# Nanobody variants against UPF0102 protein TOL_0841

The target is UPF0102 protein TOL_0841, from Gammaproteobacteria.

Target sequence: MWIPRNKAKSSASKGKTGDSSHRAAGERRELDAEEWLIQRGFVPITRNYRTRGGEIDLIMRDADTLVFVEVRYRKTTEHGTGAETITYHKQQRLRRAALHYLQKHFGSREPPCRFDVMSGTGDPVIFEWISNAF

Starting nanobody sequence: QLQLVESGGGLVQAGGSMRLSCAASGTIDNYAMGWHRQAPGKQRELVARIYKKYTMYDDSVKGRFTISRDNTKNTVYLQMNSLKVEDTAVYYCAADPTDPSDDGYDLHTYWGQGTQVTVSS

In silico complex, binder last:
């Protein structure tokens, strides 16, 4: 039986695990996006906020506004931008996770908030920041 | 309640240097610490911020201003070199919480009272 991912094992395997490799690559791109936003004056709050109904890649502050950030990455720009590919279902999952975060940390208070998209392409990565994307 | 007290402002000739200090009433480890300024008739603007290993500077001050912190003294500094008349403003220290604790529920920014910097030609 083949283990789905190589855990630094040798010779007869493909040499890597896909789930671990994809998660590590995604986390690297999220860190790159976070640093990009920090250099523009954002304050980091949390990464990878997970709920049963969805996940938020970055939660940050832009002044007094709470910003929920989706990070997208593509190796090439052959087909559109990352912002144009945020599906309705993905948006709903992000909204559900954001609601969970707000209820947990703010209760009945309603801070100003928005959803942004960081669309990264290429290597080295170039980001396009789409404020208030949905 | 974190309290911030700025000092070090005053009058300086263009081309001169000045160092601002911001003393905090408690630990600043979990805050992004920053300097903002407000010139007459303008809105307050972020000048520099420091958080962990990261620093950020407004383009108008890059290469001239340096933000630093001393966590053992709960103090943040702004070294301002090659000062210009356009740098004339009230400078405010700010602390932005980065941990969603009970205090972080409001994400309240703590502000100092400000210190005047006047650059004469």
């Amino acid at each position: 039986m083949w283990i789905p991912r190589n855990k630094a094992k040798s010779s007869a395997s493909k040499g890597k695990t896909g789930d671990s490799s994809h998660r590590a690559a995604g986390e690297r791109r999220e860190l790159d996006a976070e640093e990009w936003l920090i250099q523009r004056g954002f304050v980091p709050i949390t990464r990878n906020y997970r709920t049963r109904g969805g996940e938020i890649d970055l939660i940050m502050r832009d002044a007094d506004t709470l910003v929920f950030v989706e990070v997208r990455y593509r190796k090439t720009t052959e087909h559109g931008t990352g912002a144009e590919t945020i599906t309705y279902h993905k948006q709903q999952r992000l909204r559900r996770a954001a609601l969970h975060y707000l209820q947990k940390h703010f209760g009945s208070r309603e801070p100003p908030c928005r959803f942004d998209v960081m669309s990264g392409t290429g290597d080295p990565v170039i980001f396009e920041w789409i404020s208030n994307a949905f | 309640q974190l309290q911030l007290v700025e000092s070090g402002g005053g009058l300086v000739q263009a081309g001169g240097s000045m160092r601002l200090s911001c003393a905090a009433s408690g630990t600043i480890d979990n805050y992004a610490m920053g300097w903002h300024r407000q010139a007459p008739g303008k809105q307050r603007e972020l000048v520099a911020r420091i958080y962990k290993k990261y620093t950020m500077y407004d383009d108008s001050v890059k290469g001239r201003f340096t933000i630093s912190r001393d966590n053992t003294k709960n103090t943040v500094y702004l070294q301002m070199n090659s000062l210009k008349v356009e740098d004339t403003a009230v400078y405010y220290c700010a602390a932005d919480p980065t941990d969603p604790s009970d205090d972080g529920y409001d994400l309240h920014t703590y502000w100092g009272q400000g210190t005047q910097v006047t650059v004469s030609s």

However plausible they look, all structures and binding effects described here are computed, not measured.

## CDR2 and CDR3 along the target's Q39, V43 and R61

True or false: compared with the starting design, T55N changes binding very little? True, according to the prediction. The binder's T55, in CDR2, makes a backbone hydrogen bond to the target's Q39, and asparagine keeps it. A bond through the main chain probably depends little on which small polar side chain is attached. The start remains the working design, on which variants are built.

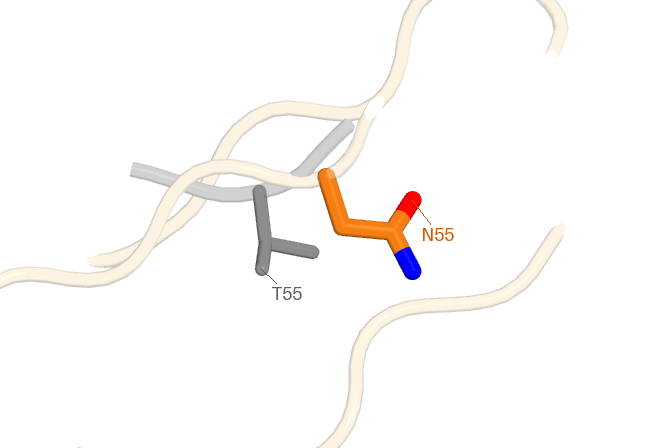
Close-up of T55N, with the old side chain gray and the new one orange; target residues, blue in close-ups, are too distant to appear here. Each close-up shows one of several predicted models, with close polar atoms joined by dashes; the discussion ignores those that don't recur across predictions.

Is T98P harmful or helpful? Very harmful, the prediction suggests. The binder's T98, in CDR3, rests against the target's V43, whereas the proline variant cannot be placed reliably on the target. Proline restricts the backbone and removes its amide hydrogen, so it may disturb the shape of the loop. T98 stays.

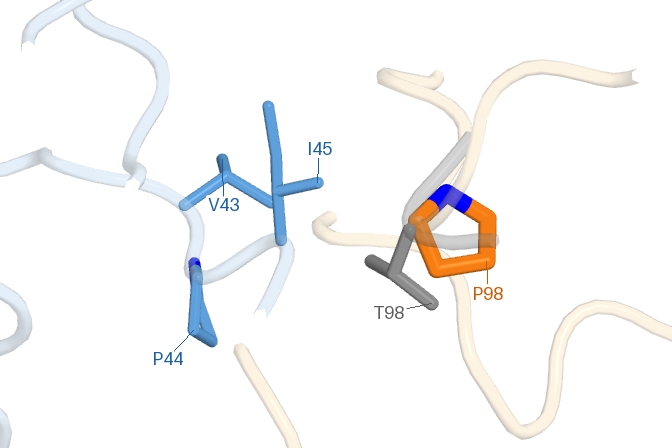
The binder's T98P mutation beside target residues V43, P44 and I45.

How does D96W alter the interaction between binder and target? The predicted interaction is diminished. The binder's D96, in CDR3, lies against the target's V43 and R61 and forms a salt bridge with the arginine. With tryptophan, no dependable binding arrangement emerges. The charge is gone, but the large ring could also simply be too bulky for this spot. The mutation is dropped.

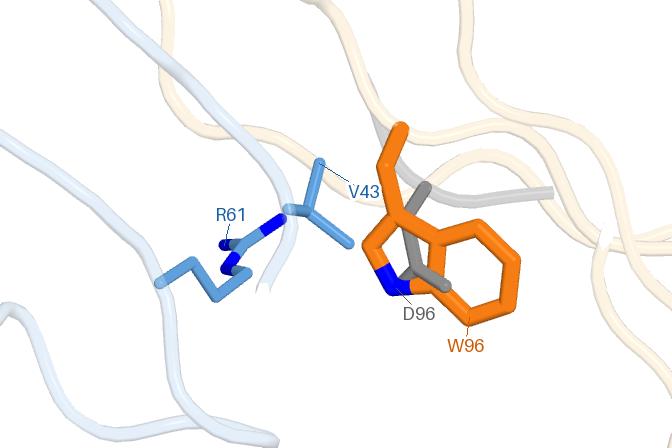
The binder's D96W mutation with target residues V43 and R61.

What is the call on R49L with Y105W: keep, cut or indifferent? Cut; predicted binding worsens greatly. The binder's R49, in CDR2, hydrogen-bonds to the backbone of target G41 and leans on target V43. Its Y105, in CDR3, only grazes the target's H105, F106 and R109. The variant's placement is uncertain. Leucine cannot supply arginine's hydrogen bond, but the effects of the two mutations cannot be separated.

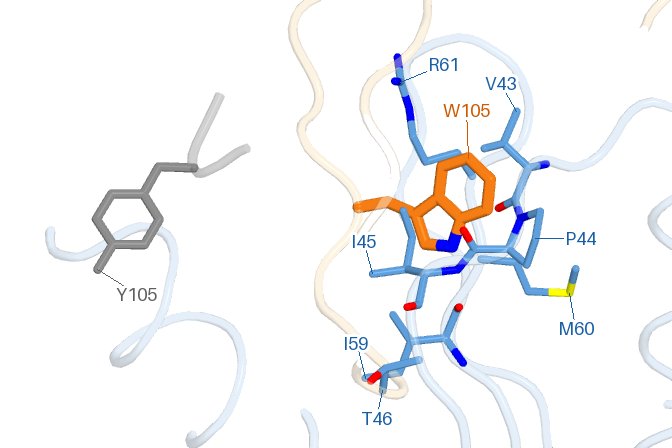
Y105W, with the variant laid onto the earlier design's pose, and target residues including V43, I45 and R61.

Is binding lost with P97T? No, a gain is predicted. The binder's P97, in CDR3, only brushes the target's V43 and R61, while threonine hydrogen-bonds to R61 through both backbone and side chain. A backbone bond to that arginine also passes from the binder's L107 to its H108. Removing the proline ring may let the loop offer its oxygen atoms to the arginine more favorably. P97T joins the working design.

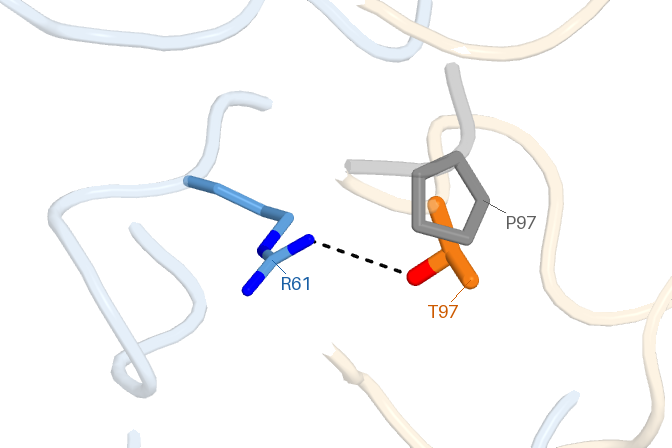
The binder's P97T mutation next to the target's R61.

## Packing around the target's I38, P44 and L66

Does the variant with T98A and L107F outperform the working design? No, it is predicted to underperform badly. The binder's T98 meets target V43, and its L107, also in CDR3, nestles against the target's R61, L66 and F106. With one side chain trimmed and the other enlarged, the modelled complex is too uncertain to read. This pair alone cannot show which mutation matters more, and neither is kept.

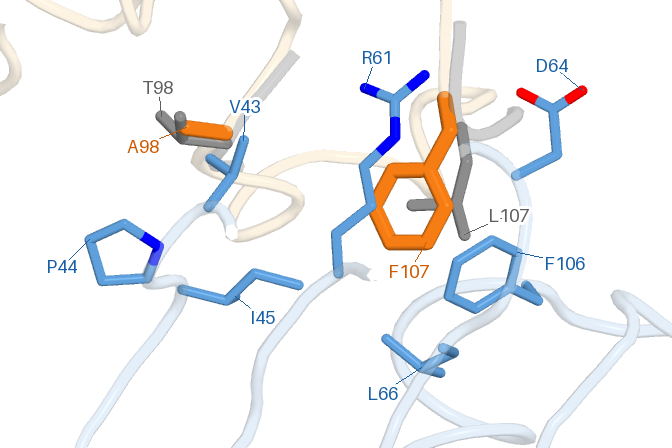
The binder's T98A and L107F mutations among target residues including V43, R61, L66 and F106.

True or false: M56Y makes very little difference to binding? False; predicted binding deteriorates. In the working design, M56 of CDR2 lies against the target's I38 and Q39. Tyrosine contacts the target's Q39, R40 and G41 instead. The binder also loses the backbone bond from its T55 to target Q39, and the contact between its D96 and target V43. A rigid ring may fit this helix end less well than flexible methionine, which stays.

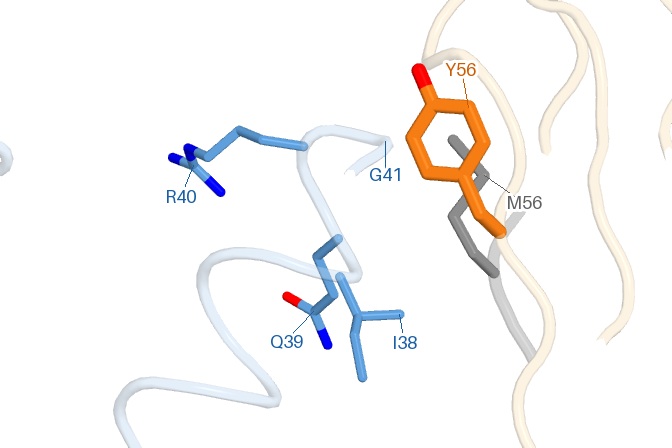
The binder's M56Y mutation with target residues I38, Q39, R40 and G41.

Is R49N together with T98S harmful or helpful? Harmful, and severely so in the prediction. The binder's R49 and T98 both touch target V43, and R49 also bonds to the backbone of target G41. The variant finds no convincing position on the target. Both replacements are polar but smaller, so lost reach or packing is a plausible cause, though neither can be singled out. Both are discarded.

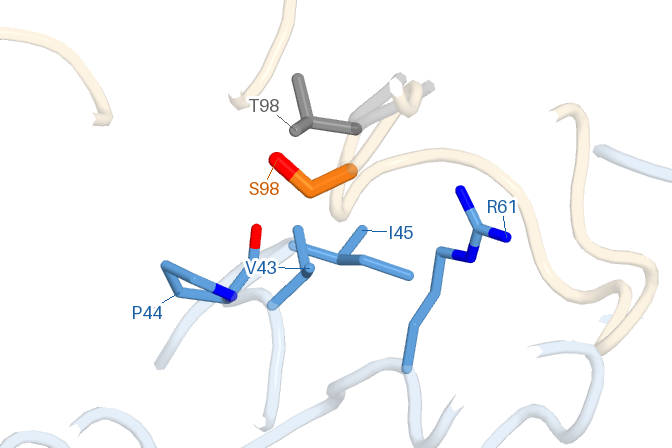
T98S, with the variant laid onto the earlier design's pose, near target residues V43, P44, I45 and R61.

How do Y51W and D96T together alter the interaction? It is predicted to be greatly diminished. The binder's Y51, in CDR2, sits against target P44, while its D96 touches target V43 and pairs with target R61. The variant enlarges the ring and removes the charge at once, and it yields no trustworthy structure to explain the decline. The working design is unchanged.

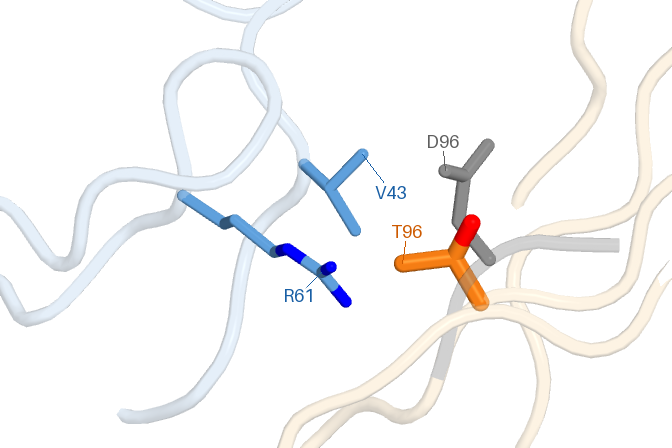
The binder's D96T mutation beside target residues V43 and R61.

Keep, cut or indifferent: what is the call on Y51L? Cut; computed binding worsens. Leucine at binder position 51 still touches the target's P44, as tyrosine does, so the contacts alone do not explain the result. Aromatic rings often stack well on proline, and a branched side chain may be a poorer match.

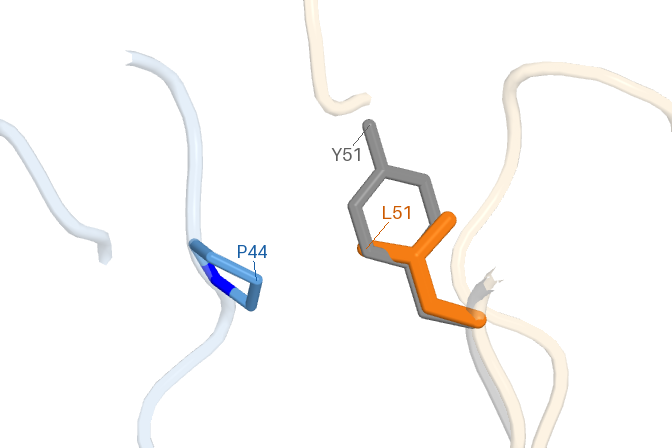
The binder's Y51L mutation next to the target's P44.

Is binding lost with L107F alone? Yes, predicted binding declines. Phenylalanine keeps leucine's contacts with the target's R61, L66 and F106 and also reaches target I45. Touching more residues need not mean fitting better, and the site may prefer leucine's shape. The decline is milder than when T98A accompanies this mutation, which suggests that the alanine adds a cost of its own. The binder keeps L107.

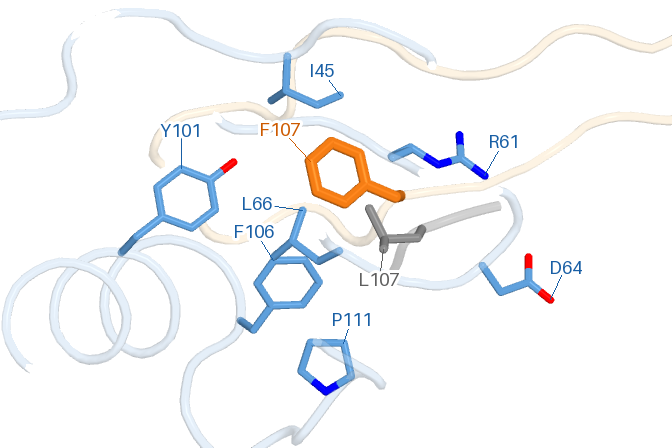
The binder's L107F mutation among target residues including I45, R61, L66 and F106.

## CDR3 and the target's F106 and R109

Does the D106Q variant outperform the working design? Yes, it is predicted to bind better. The binder's D106, in CDR3, forms a salt bridge with the target's R109, whereas glutamine lies against that arginine without a charge pairing. The contacts do not make the benefit obvious. One possibility is that a neutral amide is less costly to draw out of water than a carboxylate. D106Q is carried forward with P97T.

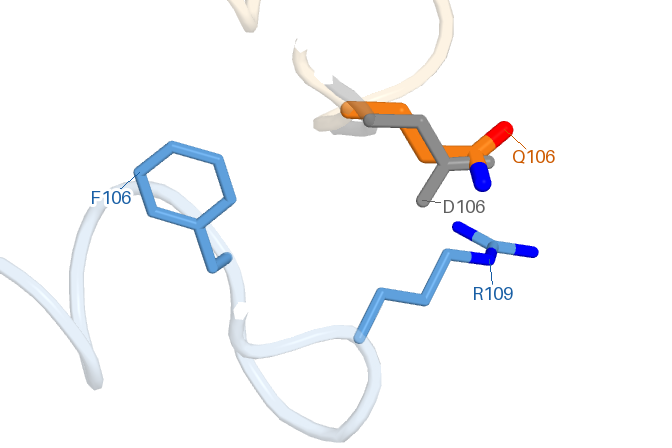
The binder's D106Q mutation with target residues F106 and R109.

True or false: in this updated working design, T98P changes binding very little? False; predicted binding deteriorates sharply. The binder's T98 now only skims the target's V43, P44 and I45, yet proline again leaves the complex without a reliable arrangement. With so little direct contact to lose, an effect on the CDR3 backbone is the likelier explanation. T98 is retained.

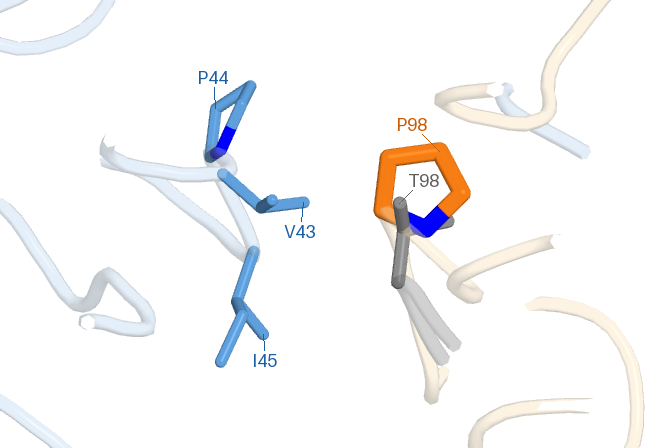
T98P in the updated binder, beside target residues V43, P44 and I45.

Is Y105D harmful or helpful? Neither, apparently; predicted binding is about the same. The binder's Y105 now rests on the target's H105 and F106, which aspartate hardly reaches. The backbone bond from binder G104 to target R109 also disappears. Either these contacts contribute little or something offsets their loss. The working design keeps its tyrosine.

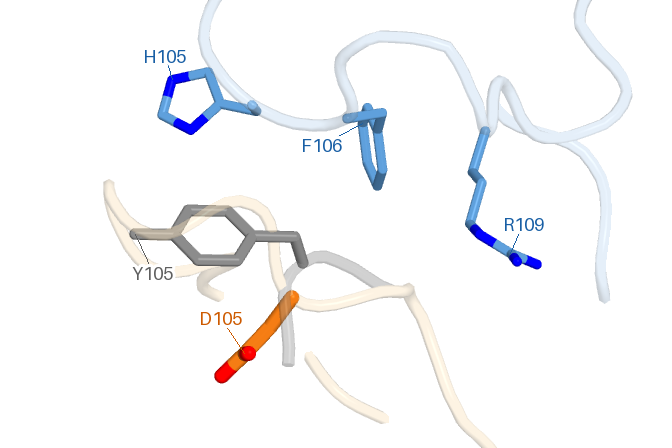
The binder's Y105D mutation with target residues H105, F106 and R109.

## CDR2 at the target's I38 helix, and the first half of CDR3

How does M56H combined with T98P alter the interaction? The modelled interaction is much diminished. Beforehand, the binder's M56 contacts the target's I38 and Q39, and its T98 lightly touches target V43, P44 and I45. Afterwards, no contacts can be assigned with confidence. T98P alone causes a large predicted loss in the same design, so this variant says little about histidine. Neither mutation is kept.

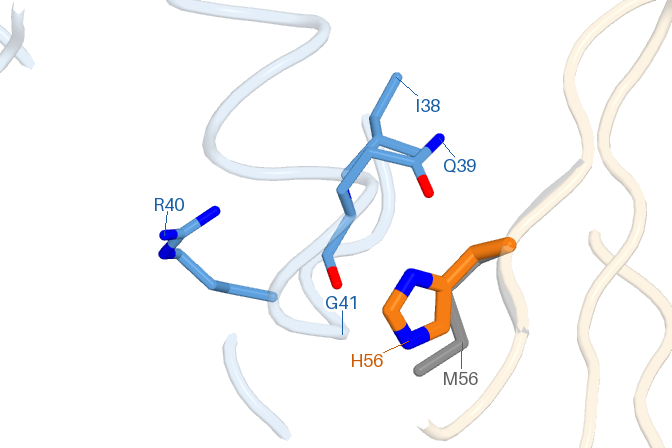
M56H, with the variant laid onto the earlier design's pose, near target residues I38, Q39, R40 and G41.

What is the call on P100S: keep, cut or indifferent? Cut; binding is expected to worsen. The binder's P100, in CDR3, now sits against the target's F106, while serine makes no lasting contact. The binder shifts on the target, its D99 meets target I45, and its G104 loses the backbone bond to target R109. Proline probably supplies both a nonpolar surface and useful stiffness here.

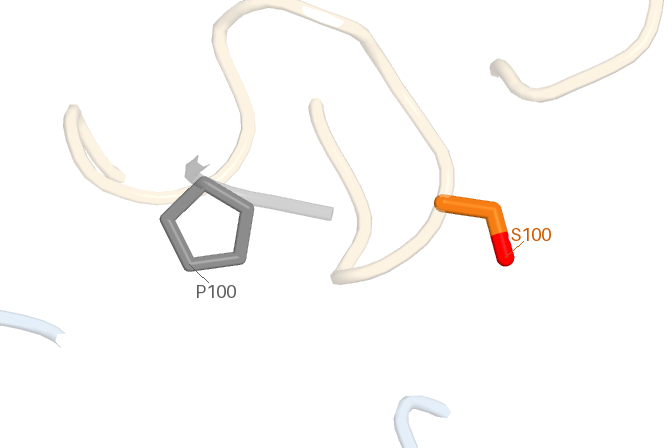
P100S, with the old binder laid onto the new pose and no target residue near enough to be drawn.

Is binding lost with Y54W and D96L together? No, it is predicted to improve. The binder's Y54, in CDR2, touches target I38. Tryptophan keeps that contact, extends to target P44 and hydrogen-bonds to target E35, as suits a broad ring carrying an NH donor. At binder position 96, leucine gives up aspartate's contact with target V43 and its salt bridge to target R61, and lies against that arginine instead. Neither mutation can take the credit alone, and both enter the working design.

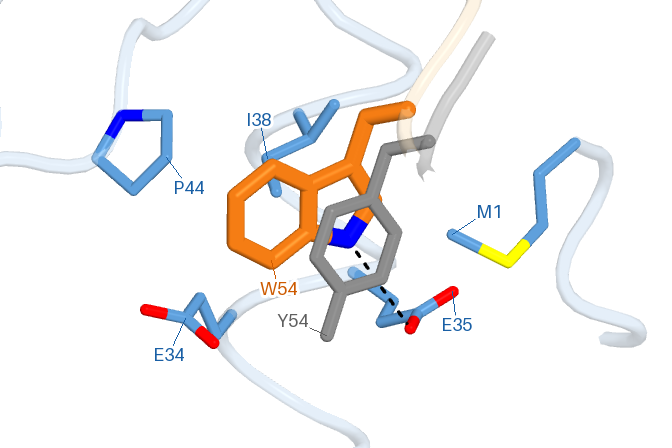
The binder's Y54W mutation with target residues including E35, I38 and P44.

## The whole interface

The best design overall carries Y54W, D96L, P97T and D106Q. It is predicted to bind far better than the start, and its interface is modelled with confidence.

Final sequence: QLQLVESGGGLVQAGGSMRLSCAASGTIDNYAMGWHRQAPGKQRELVARIYKKWTMYDDSVKGRFTISRDNTKNTVYLQMNSLKVEDTAVYYCAALTTDPSDDGYQLHTYWGQGTQVTVSS

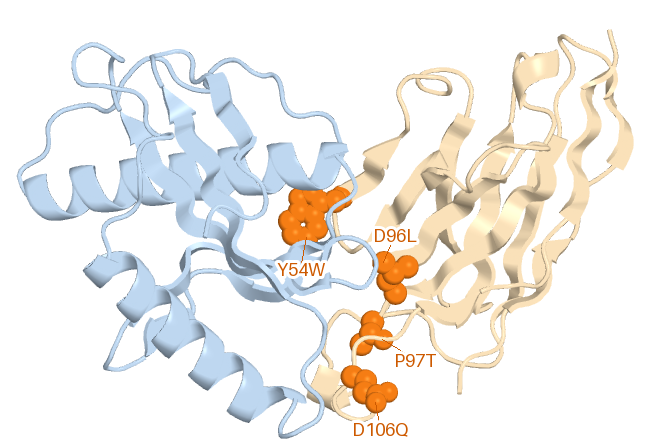
The final complex, with the target pale blue, the binder pale orange and side chains that differ from the start as orange spheres.

The predictions favor a CDR3 that surrounds the target's R61 with hydrogen bonds and medium-sized nonpolar side chains. The binder's T97, H108 and T109 supply the bonds, the first two through the backbone, while its L96 and L107 supply the packing. Nearby, they favor binder P100 against target F106 and a neutral glutamine at binder position 106 against target R109. Neither starting salt bridge appears essential.

In CDR2, the favored design has R49 reaching the backbone of target G41, Y51 on target P44, and flexible M56 beside target Q39. Its W54 spans the target's E35, I38 and P44, though it is supported only in combination with L96. The binder tolerates asparagine at position 55 and aspartate at 105.

The predictions argue most clearly against proline at binder position 98. They also disfavor tryptophan at 96, tyrosine at 56, phenylalanine at 107, leucine at 51 and serine at 100. Replacing the binder's R49 looks risky too, although that evidence comes only from paired mutations.